The binder covers a patch of alpha-1,2-mannosidase where a helix presents tyrosine, valine and leucine side chains, bordered by charged residues and largely polar loops. All structures and binding effects here are inferred by computation, not observed in experiments.

The target's sequence: MDNRGAIYGYTMVYRETKDPKYLDFAQKVTQVYLDRLPEDLIPYWDFDAPDIPNTTRDASAAAVVASALLELSTLTKDENLAKEYRNKGEGMLVELSKNYQSKDVNTACLLHSTGHAPAGSEIDYSIVYADYYYVEALLRLKKLNEGIPVLAALHKI

The starting design, a two-helix minibinder: DDDDNRKDMRKLLKKMLKRAEKAEEKVKERIEAEKDSPDGEELKKELEVIERMKAMLEELLDDDD

Predicted complex (target, then binder):
Amino acid sequence: MDNRGAIYGYTMVYRETKDPKYLDFAQKVTQVYLDRLPEDLIPYWDFDAPDIPNTTRDASAAAVVASALLELSTLTKDENLAKEYRNKGEGMLVELSKNYQSKDVNTACLLHSTGHAPAGSEIDYSIVYADYYYVEALLRLKKLNEGIPVLAALHKI
Amino acid sequence: DDDDNRKDMRKLLKKMLKRAEKAEEKVKERIEAEKDSPDGEELKKELEVIERMKAMLEELLDDDD
């Protein structure tokens, strides 16, 4: 039951407050998360699911964490952590782009849950929570590459 | 190969942009219909997310000339 949004949330609060305890929280929760990732960097829906590796992946979490790590890499004061976060964030984006876009990224994909639309009119759009963070992460990577287009960078090799 | 992968990625981003535009229209219609209720505030937050996603997609697509 990892709080996969916590990396993003603590990074954001650190950015806004500059309170060093939130940087520390972001780095610690990141290490717990990274230690539990499978080799391809895309988490299972539950890290402790009894049917791993034959169970569902959480592409949403990967997108959120990739976006967070690309920002955290610019905020952390440890050069080795900065490199690791940048490399892992980029690796998550590469894996999502190669293997999770061709497998219909849109199916993960309600813009909001029915719990927030009490009129019973859930808007059936394919705007995906994961899509937002994936696009945000792409843009963050583009900026880190100092003007190198992200689309070209993601297809190295 | 690299040109093909870039074209595929560009197609995906355009698809996302079209969906975001459609979602924007529907959310704006719902905001107008529910402007006097608490659900309108949640819809306004959703619209902000959609608008930011559109802006990011447009920036990514502009650089891929």

The binder has 65 residues, and every residue named with a higher number is the target's; all others are the binder's. Each variant is made from the running best and compared with it, and its swaps carry forward only if it takes over that role.

Do Asn5→Glu, Glu24→Arg and Val49→Thr hurt or help predicted binding? In the first helix, Asn5 rests on the target's His155 and Glu24 has no lasting contact; in the second, Val49 lies against Tyr132. They help, and this variant becomes the running best. Glu5 adds a hydrogen bond to His155, Thr49 stays on Tyr132, and Arg24 remains free of the target. The new bond may contribute, though no swap is tested alone.

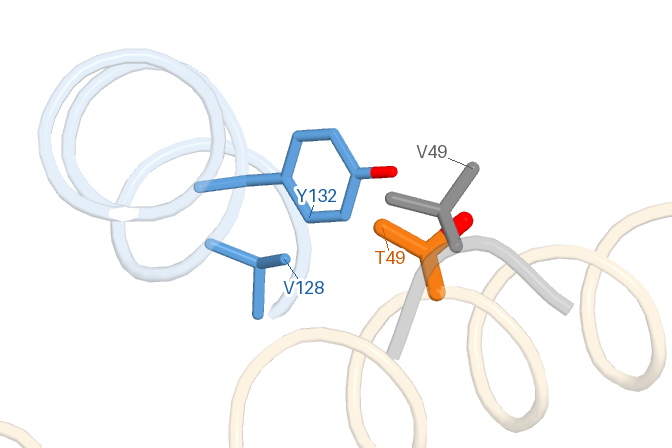
Val49→Thr beside the target's Val128 and Tyr132, with the old side chain gray, the new one orange and target residues blue. These views use one predicted model apiece and draw its polar contacts as dashes; the discussion ignores those that don't recur across predictions.

Might Asp2→Ser, Ala23→Asp and Lys45→Ala make a weaker or stronger predicted binder? Asp2 grazes His155, Ala23 grazes Val128, and Lys45 has no regular partner. Neither: it is about equivalent, so the running best stands. None of the new side chains holds a contact, which suggests that little is at stake in these peripheral swaps.

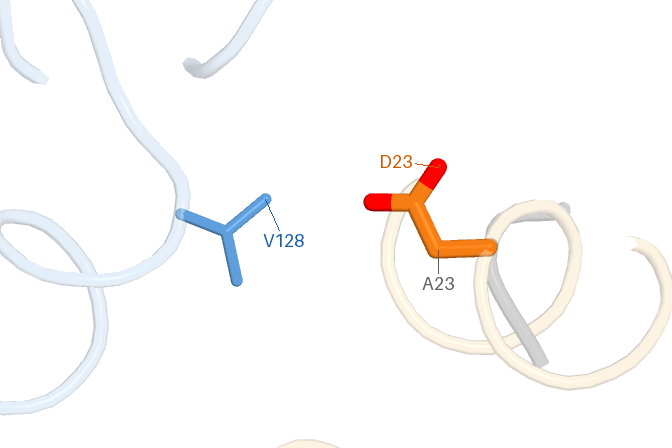
Ala23→Asp near the target's Val128.

How is the computed favourability of binding affected by Arg19→Gln, Ala23→Asp and Glu46→Leu? Arg19 touches Cys109 and hydrogen-bonds to the backbone of Val105, Thr107 and Ala108; Ala23 brushes Val128, and Glu46 sits on Tyr125. It goes up, and all three swaps carry forward. Leu46 spans Tyr125, Val128 and Tyr129, Gln19 trades the hydrogen bonds for contact with Ala108, and Asp23 skims Ile123 and Val128. Leucine probably suits this nonpolar patch better than a charged glutamate, which is costly to remove from water.

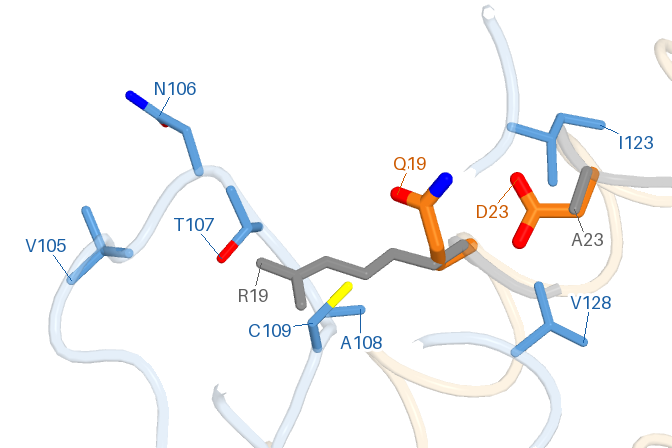
Arg19→Gln and Ala23→Asp with the target's Val105 to Cys109, Ile123 and Val128.

Does the variant with Glu5→Arg, Met16→Ile and Leu46→Arg enhance modelled binding? Glu5 bonds to His155, Met16 lies against Asp131, Tyr134 and Val135, and Leu46 covers Tyr125, Val128 and Tyr129. No, it reduces it greatly. The binder shifts: Arg5 has no partner, Ile16 keeps only Val135, Arg46 keeps only Tyr125, and Thr49 leaves Tyr129. Branched isoleucine may lack methionine's reach, while arginine returns a charge to the nonpolar patch.

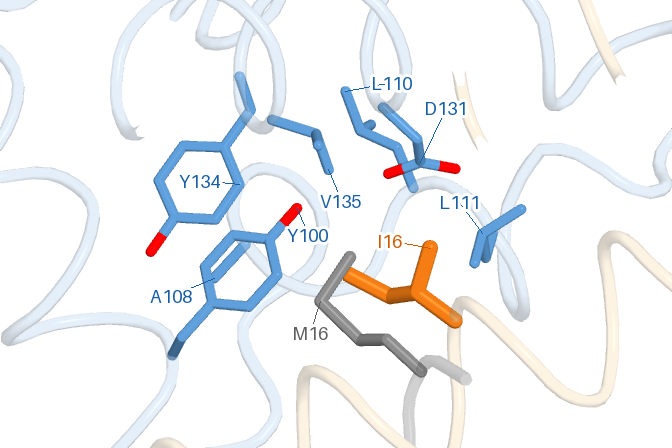
Met16→Ile among target residues including Asp131, Tyr134 and Val135.

Do Asp2→Glu, Leu57→Arg and Asp63→Glu cost anything in predicted binding? Asp2 grazes His155, Leu57 rests on Val135, and Asp63 forms a salt bridge with Lys142. Yes, a great deal is lost. Arg57 hardly reaches Val135, and neither glutamate finds a steady contact. The binder moves, its first helix meeting Val94 and Ser97 as Met16 leaves Val135 and Glu5 loses its hydrogen bond. A charge beside nonpolar Val135 is a plausible cause, alongside the missing salt bridge.

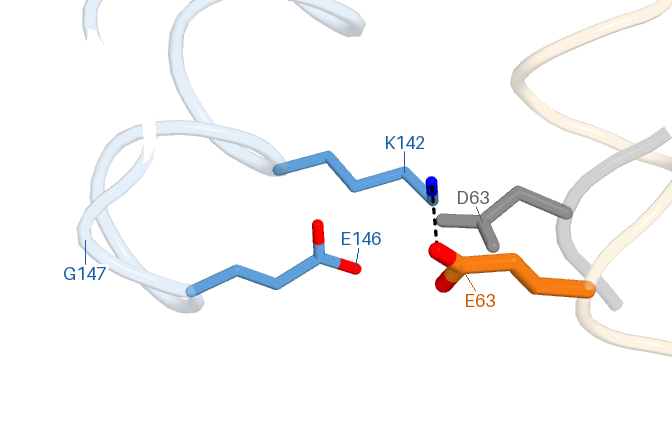
Asp63→Glu near the target's Lys142, Glu146 and Gly147.

Are Met9→Phe, Leu60→Val and Asp63→Gln expected to hurt or help binding? Met9 touches Leu151, Leu60 touches Leu138 and Leu139, and Asp63 pairs with Lys142. They are expected to hurt. Phe9 switches to Leu138, Val60 retains only Leu139, and Gln63 meets Lys142 without a salt bridge. Shorter reach at position 60 and the lost charge pair could both matter.

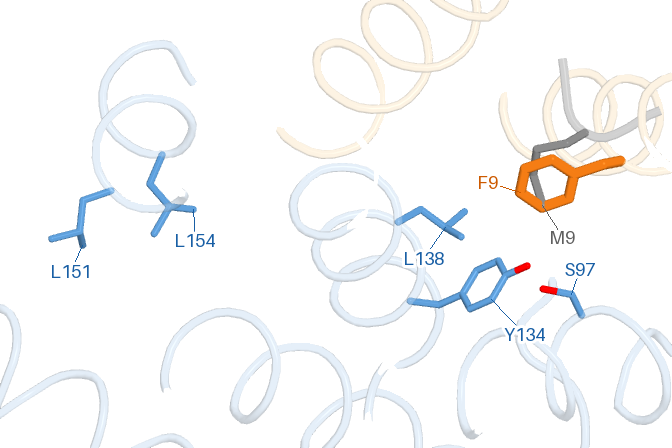
Met9→Phe among target residues including Leu138 and Leu151.

Would Arg6→Gln, Met53→Gly and Glu59→Asp make the modelled binder weaker or stronger? Arg6 skims Leu151 and Ala152, Met53 nestles against Asp131, Tyr132 and Val135, and Glu59 leans on Leu139. Much weaker, by prediction. Gln6 disengages, and Gly53 and Asp59 make only glancing contacts. Although Glu42 gains Tyr125, Met56 loses Val135 and Glu5 its hydrogen bond. Glycine likely leaves a hollow in the middle of the interface and may loosen the helix.

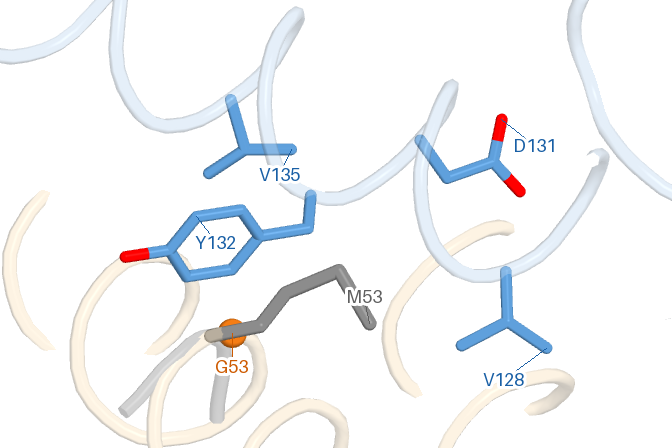
Met53→Gly facing the target's Val128, Asp131, Tyr132 and Val135.

What do Glu5→Asp, Leu46→Phe and Leu57→Phe do to the computed favourability of binding? Glu5 bonds to His155, Leu46 spans Tyr125, Val128 and Tyr129, and Leu57 meets Val135. It drops sharply. Asp5 touches His155 without the bond, and Phe46 adds Ile123. Phe57 keeps Val135, but Met16 and Met53 both lose it. The bulky rings may prop the surfaces apart, so a local gain in contact can accompany a poorer overall fit.

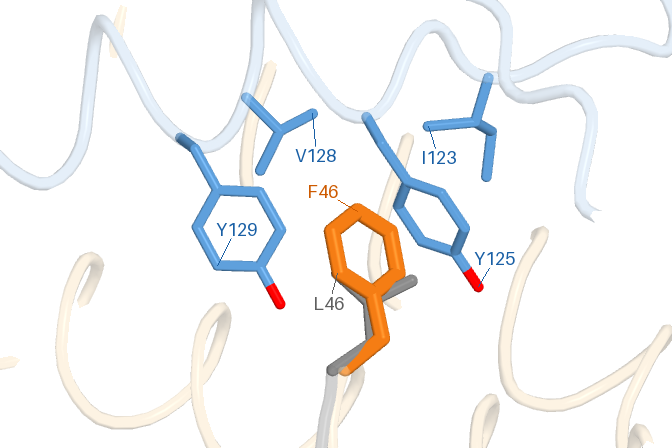
Leu46→Phe with the target's Ile123, Tyr125, Val128 and Tyr129.

Do Met16→Arg, Thr49→Gly and Leu57→Ser enhance predicted binding? Met16 contacts Asp131, Tyr134 and Val135, Thr49 contacts Tyr129 and Tyr132, and Leu57 contacts Val135. No, they reduce it severely. Arg16 forms a salt bridge with Asp131 but gives up the other partners, while Gly49 and Ser57 scarcely reach the target. The binder repositions and Leu46 loses Tyr129. The charge pair apparently cannot replace so much nonpolar contact.

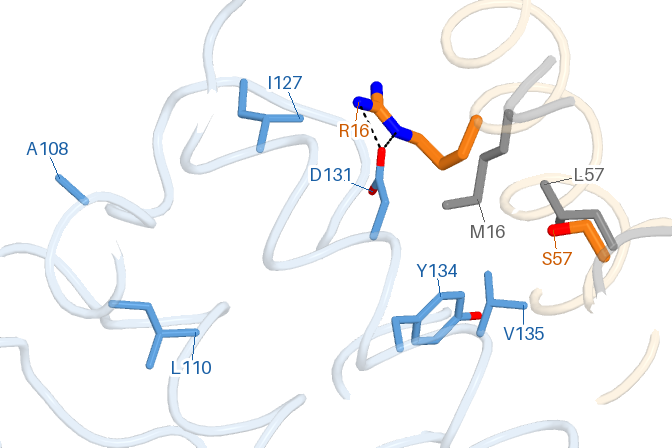
Met16→Arg and Leu57→Ser with target residues including Asp131, Tyr134 and Val135.

Is there any cost to modelled binding from Asp1→Ser, Asp3→Glu and Lys15→Arg? Neither aspartate has a lasting contact, and Lys15 only brushes Asp104 and Thr107. No, a gain is predicted, and this variant becomes the running best. Arg15 hydrogen-bonds to Gln101 and the backbone of Ser102, while Ser1 and Glu3 stay unengaged. Elsewhere, Glu59 gains a salt bridge with Lys143 and Glu5 loses its bond to His155. Arginine's broad, hydrogen-donating tip is the likeliest contributor, though it is not isolated here.

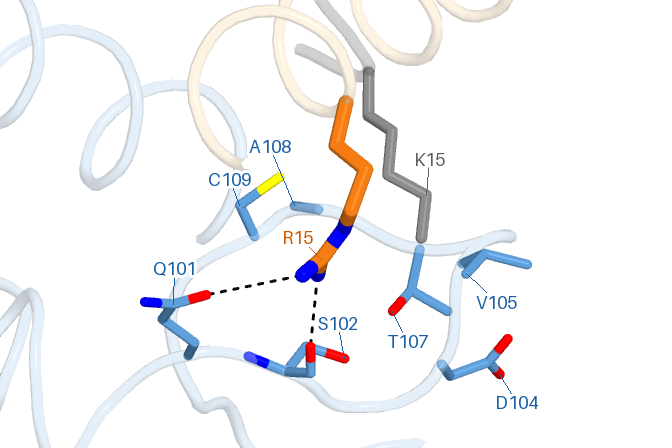
Lys15→Arg beside target residues including Gln101, Ser102, Asp104 and Thr107.

Do Lys14→Gln, Lys26→Gly and Arg30→Met hurt or help computed binding? Lys14 has no steady partner, Lys26 lies on Ile123, and Arg30 grazes Ser121. They hurt. Gln14 remains free, Gly26 and Met30 only skim the target around Ile123, and Glu59 loses its bridge to Lys143. The hydrocarbon stem of Lys26 may provide useful cover for Ile123 that glycine cannot.

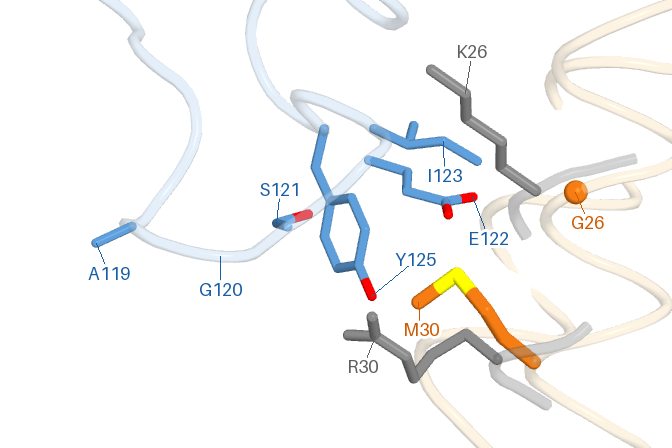
Arg30→Met and Lys26→Gly near target residues including Ser121, Ile123 and Tyr125.

Might Arg15→His, Lys45→Arg and Glu59→Asp give a weaker or stronger predicted binder? Arg15 bonds to Gln101 and Ser102, Lys45 brushes Tyr129, and Glu59 touches Leu139 while pairing with Lys143. A weaker one. His15 rests on Val105 without those hydrogen bonds, Arg45 still brushes Tyr129, and Asp59 keeps Leu139 but pairs with Lys142. Histidine is probably too short to stand in for arginine, and the redirected salt bridge may also count.

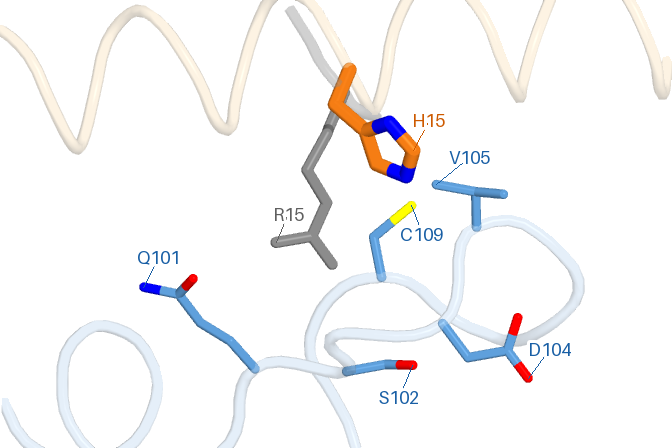
Arg15→His with target residues including Gln101, Ser102 and Val105.

How does the modelled favourability of binding respond to Arg30→Gln, Lys45→Tyr and Met53→Tyr? Arg30 and Lys45 lightly touch Ser121 and Tyr129 respectively, and Met53 fits against Asp131, Tyr132 and Val135. It falls steeply. Gln30 and Tyr45 hold no contact. Tyr53 keeps methionine's partners, but the binder shifts toward Leu151, parting Leu12 from Tyr134, Met16 from Val135 and Leu46 from Tyr129. A rigid ring seems too large for the space that flexible methionine fills.

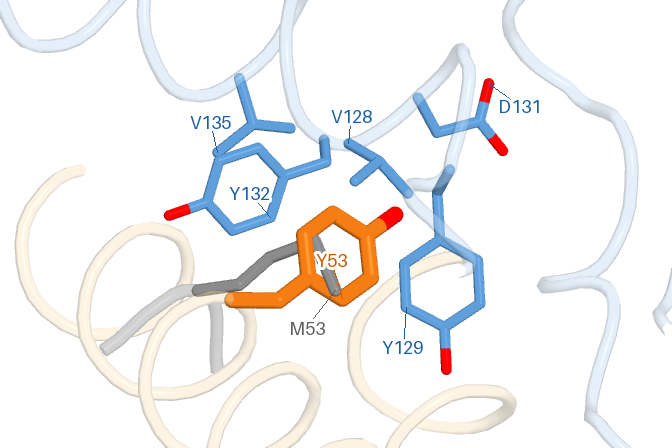
Met53→Tyr against target residues including Asp131, Tyr132 and Val135.

Does the variant with Gln19→Val, Lys26→Ser and Met56→Lys enhance computed binding? Gln19 skims Asn106 and Thr107, Lys26 covers Ile123, and Met56 reaches Tyr132, Val135, Glu136, Leu139 and Ile157. No, it reduces it greatly. Val19 meets His112, Ser26 hardly reaches Ile123, and Lys56 keeps all its neighbours except Ile157. Lysine forms no salt bridge with Glu136, so an unpaired charge in largely nonpolar surroundings may be the trouble.

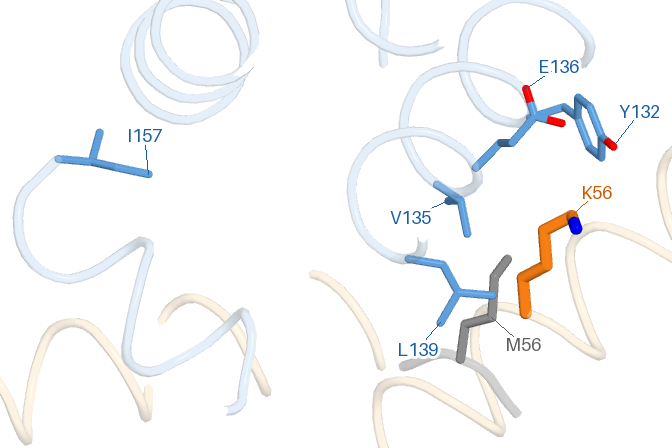
Met56→Lys among the target's Tyr132, Val135, Glu136, Leu139 and Ile157.

Do Arg52→His, Leu57→Met and Glu59→Asp cost anything in expected binding? Arg52 grazes Tyr132 and Ile157, Leu57 sits on Val135, and Glu59 engages Leu139 and Lys143. Yes, the predicted loss is large. His52 settles on Tyr132, Met57 stays on Val135, and Asp59 leaves Leu139 and pairs with Lys142. These modest contact changes do not explain the size of the loss.

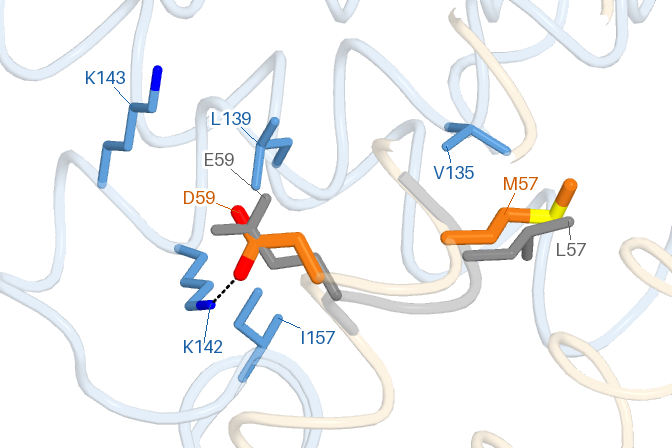
Glu59→Asp and Leu57→Met with target residues including Val135, Leu139, Lys142 and Lys143.

Do Leu13→Trp, Gln19→Ile and Lys26→Leu hurt or help modelled binding? Leu13 brushes Leu138, Gln19 brushes Asn106 and Thr107, and Lys26 rests on Ile123. They hurt. Trp13 presses on Leu138 and Leu26 keeps Ile123, but Ile19 has no partner and Leu12 loses Tyr134. Tryptophan may crowd its neighbour, and isoleucine has little to offer a polar loop.

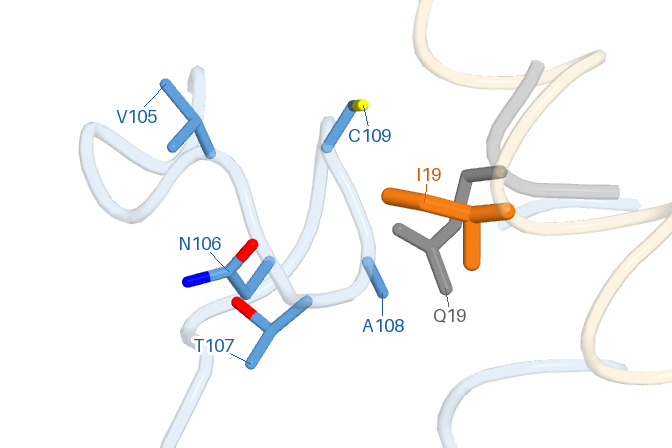
Gln19→Ile beside the target's Val105 to Cys109.

Would Ile50→Met, Leu60→Phe and Asp63→Pro leave the predicted binder weaker or stronger? Ile50 grazes Val128, Leu60 meets Leu138, Leu139 and Lys142, and Asp63 touches Lys142 close to the like-charged Glu146. Far weaker, as computed. Met50 sits more fully on Val128, Phe60 keeps leucine's partners, and Pro63 loses contact. Proline may disrupt the helix end, outweighing any relief from repulsion, and the ring at position 60 may fit less well.

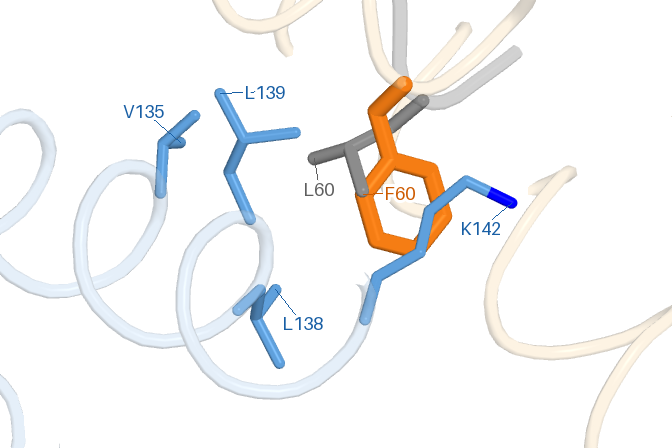
Leu60→Phe against the target's Val135, Leu138, Leu139 and Lys142.

How is the predicted favourability of binding affected by Arg15→Tyr, Asp23→Ser and Leu43→Tyr? Arg15 bonds to Gln101 and Ser102, Asp23 now rests on Ile123, and Leu43 lies on Tyr125. It goes down. The binder shifts, with Tyr15 touching Cys109 and hydrogen-bonding to the backbone of Thr107. Ser23 merely grazes Val128, and Tyr43 stays on Tyr125. The new bond seems not to repay the loss of arginine's bonds and the Ile123 contact.

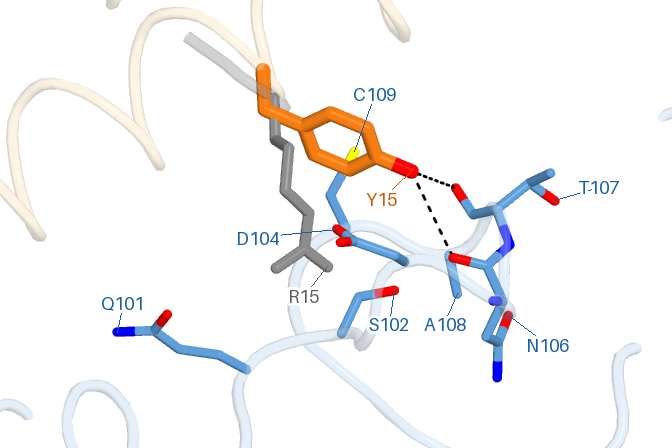
Arg15→Tyr with target residues including Gln101, Ser102, Thr107 and Cys109.

Which design is best overall? It carries Asp1→Ser, Asp3→Glu, Asn5→Glu, Lys15→Arg, Arg19→Gln, Ala23→Asp, Glu24→Arg, Glu46→Leu and Val49→Thr. It is predicted to bind far better than the starting design, with a confidently modelled interface.

Its sequence: SDEDERKDMRKLLKRMLKQAEKDREKVKERIEAEKDSPDGEELKKLLETIERMKAMLEELLDDDD

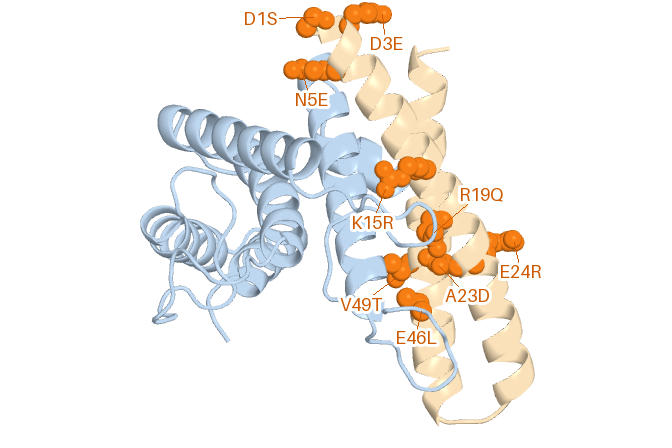
The whole final complex, with the target pale blue, the binder pale orange and side chains that differ from the start as orange spheres.

What, then, does this target want from a binder? The predictions favour medium-sized nonpolar side chains along the target helix: Leu46 on Tyr125, Val128 and Tyr129; Met16, Met53, Met56 and Leu57 around Val135; and Leu60 on Leu138 and Leu139. At the rim, they favour Arg15 donating hydrogen bonds to Gln101 and Ser102, Lys26 lying across Ile123, and Glu59 pairing with Lys143.

Because the swaps come in groups, each preference is an inference. Still, the predictions consistently disfavour charges, aromatic rings or very small residues at those nonpolar positions, and every variant that replaces Leu57 or loses contact between Met16 and Val135 fares much worse. They also caution against glycine or proline in the contacting helices, and against extra bulk that wins one contact while displacing others.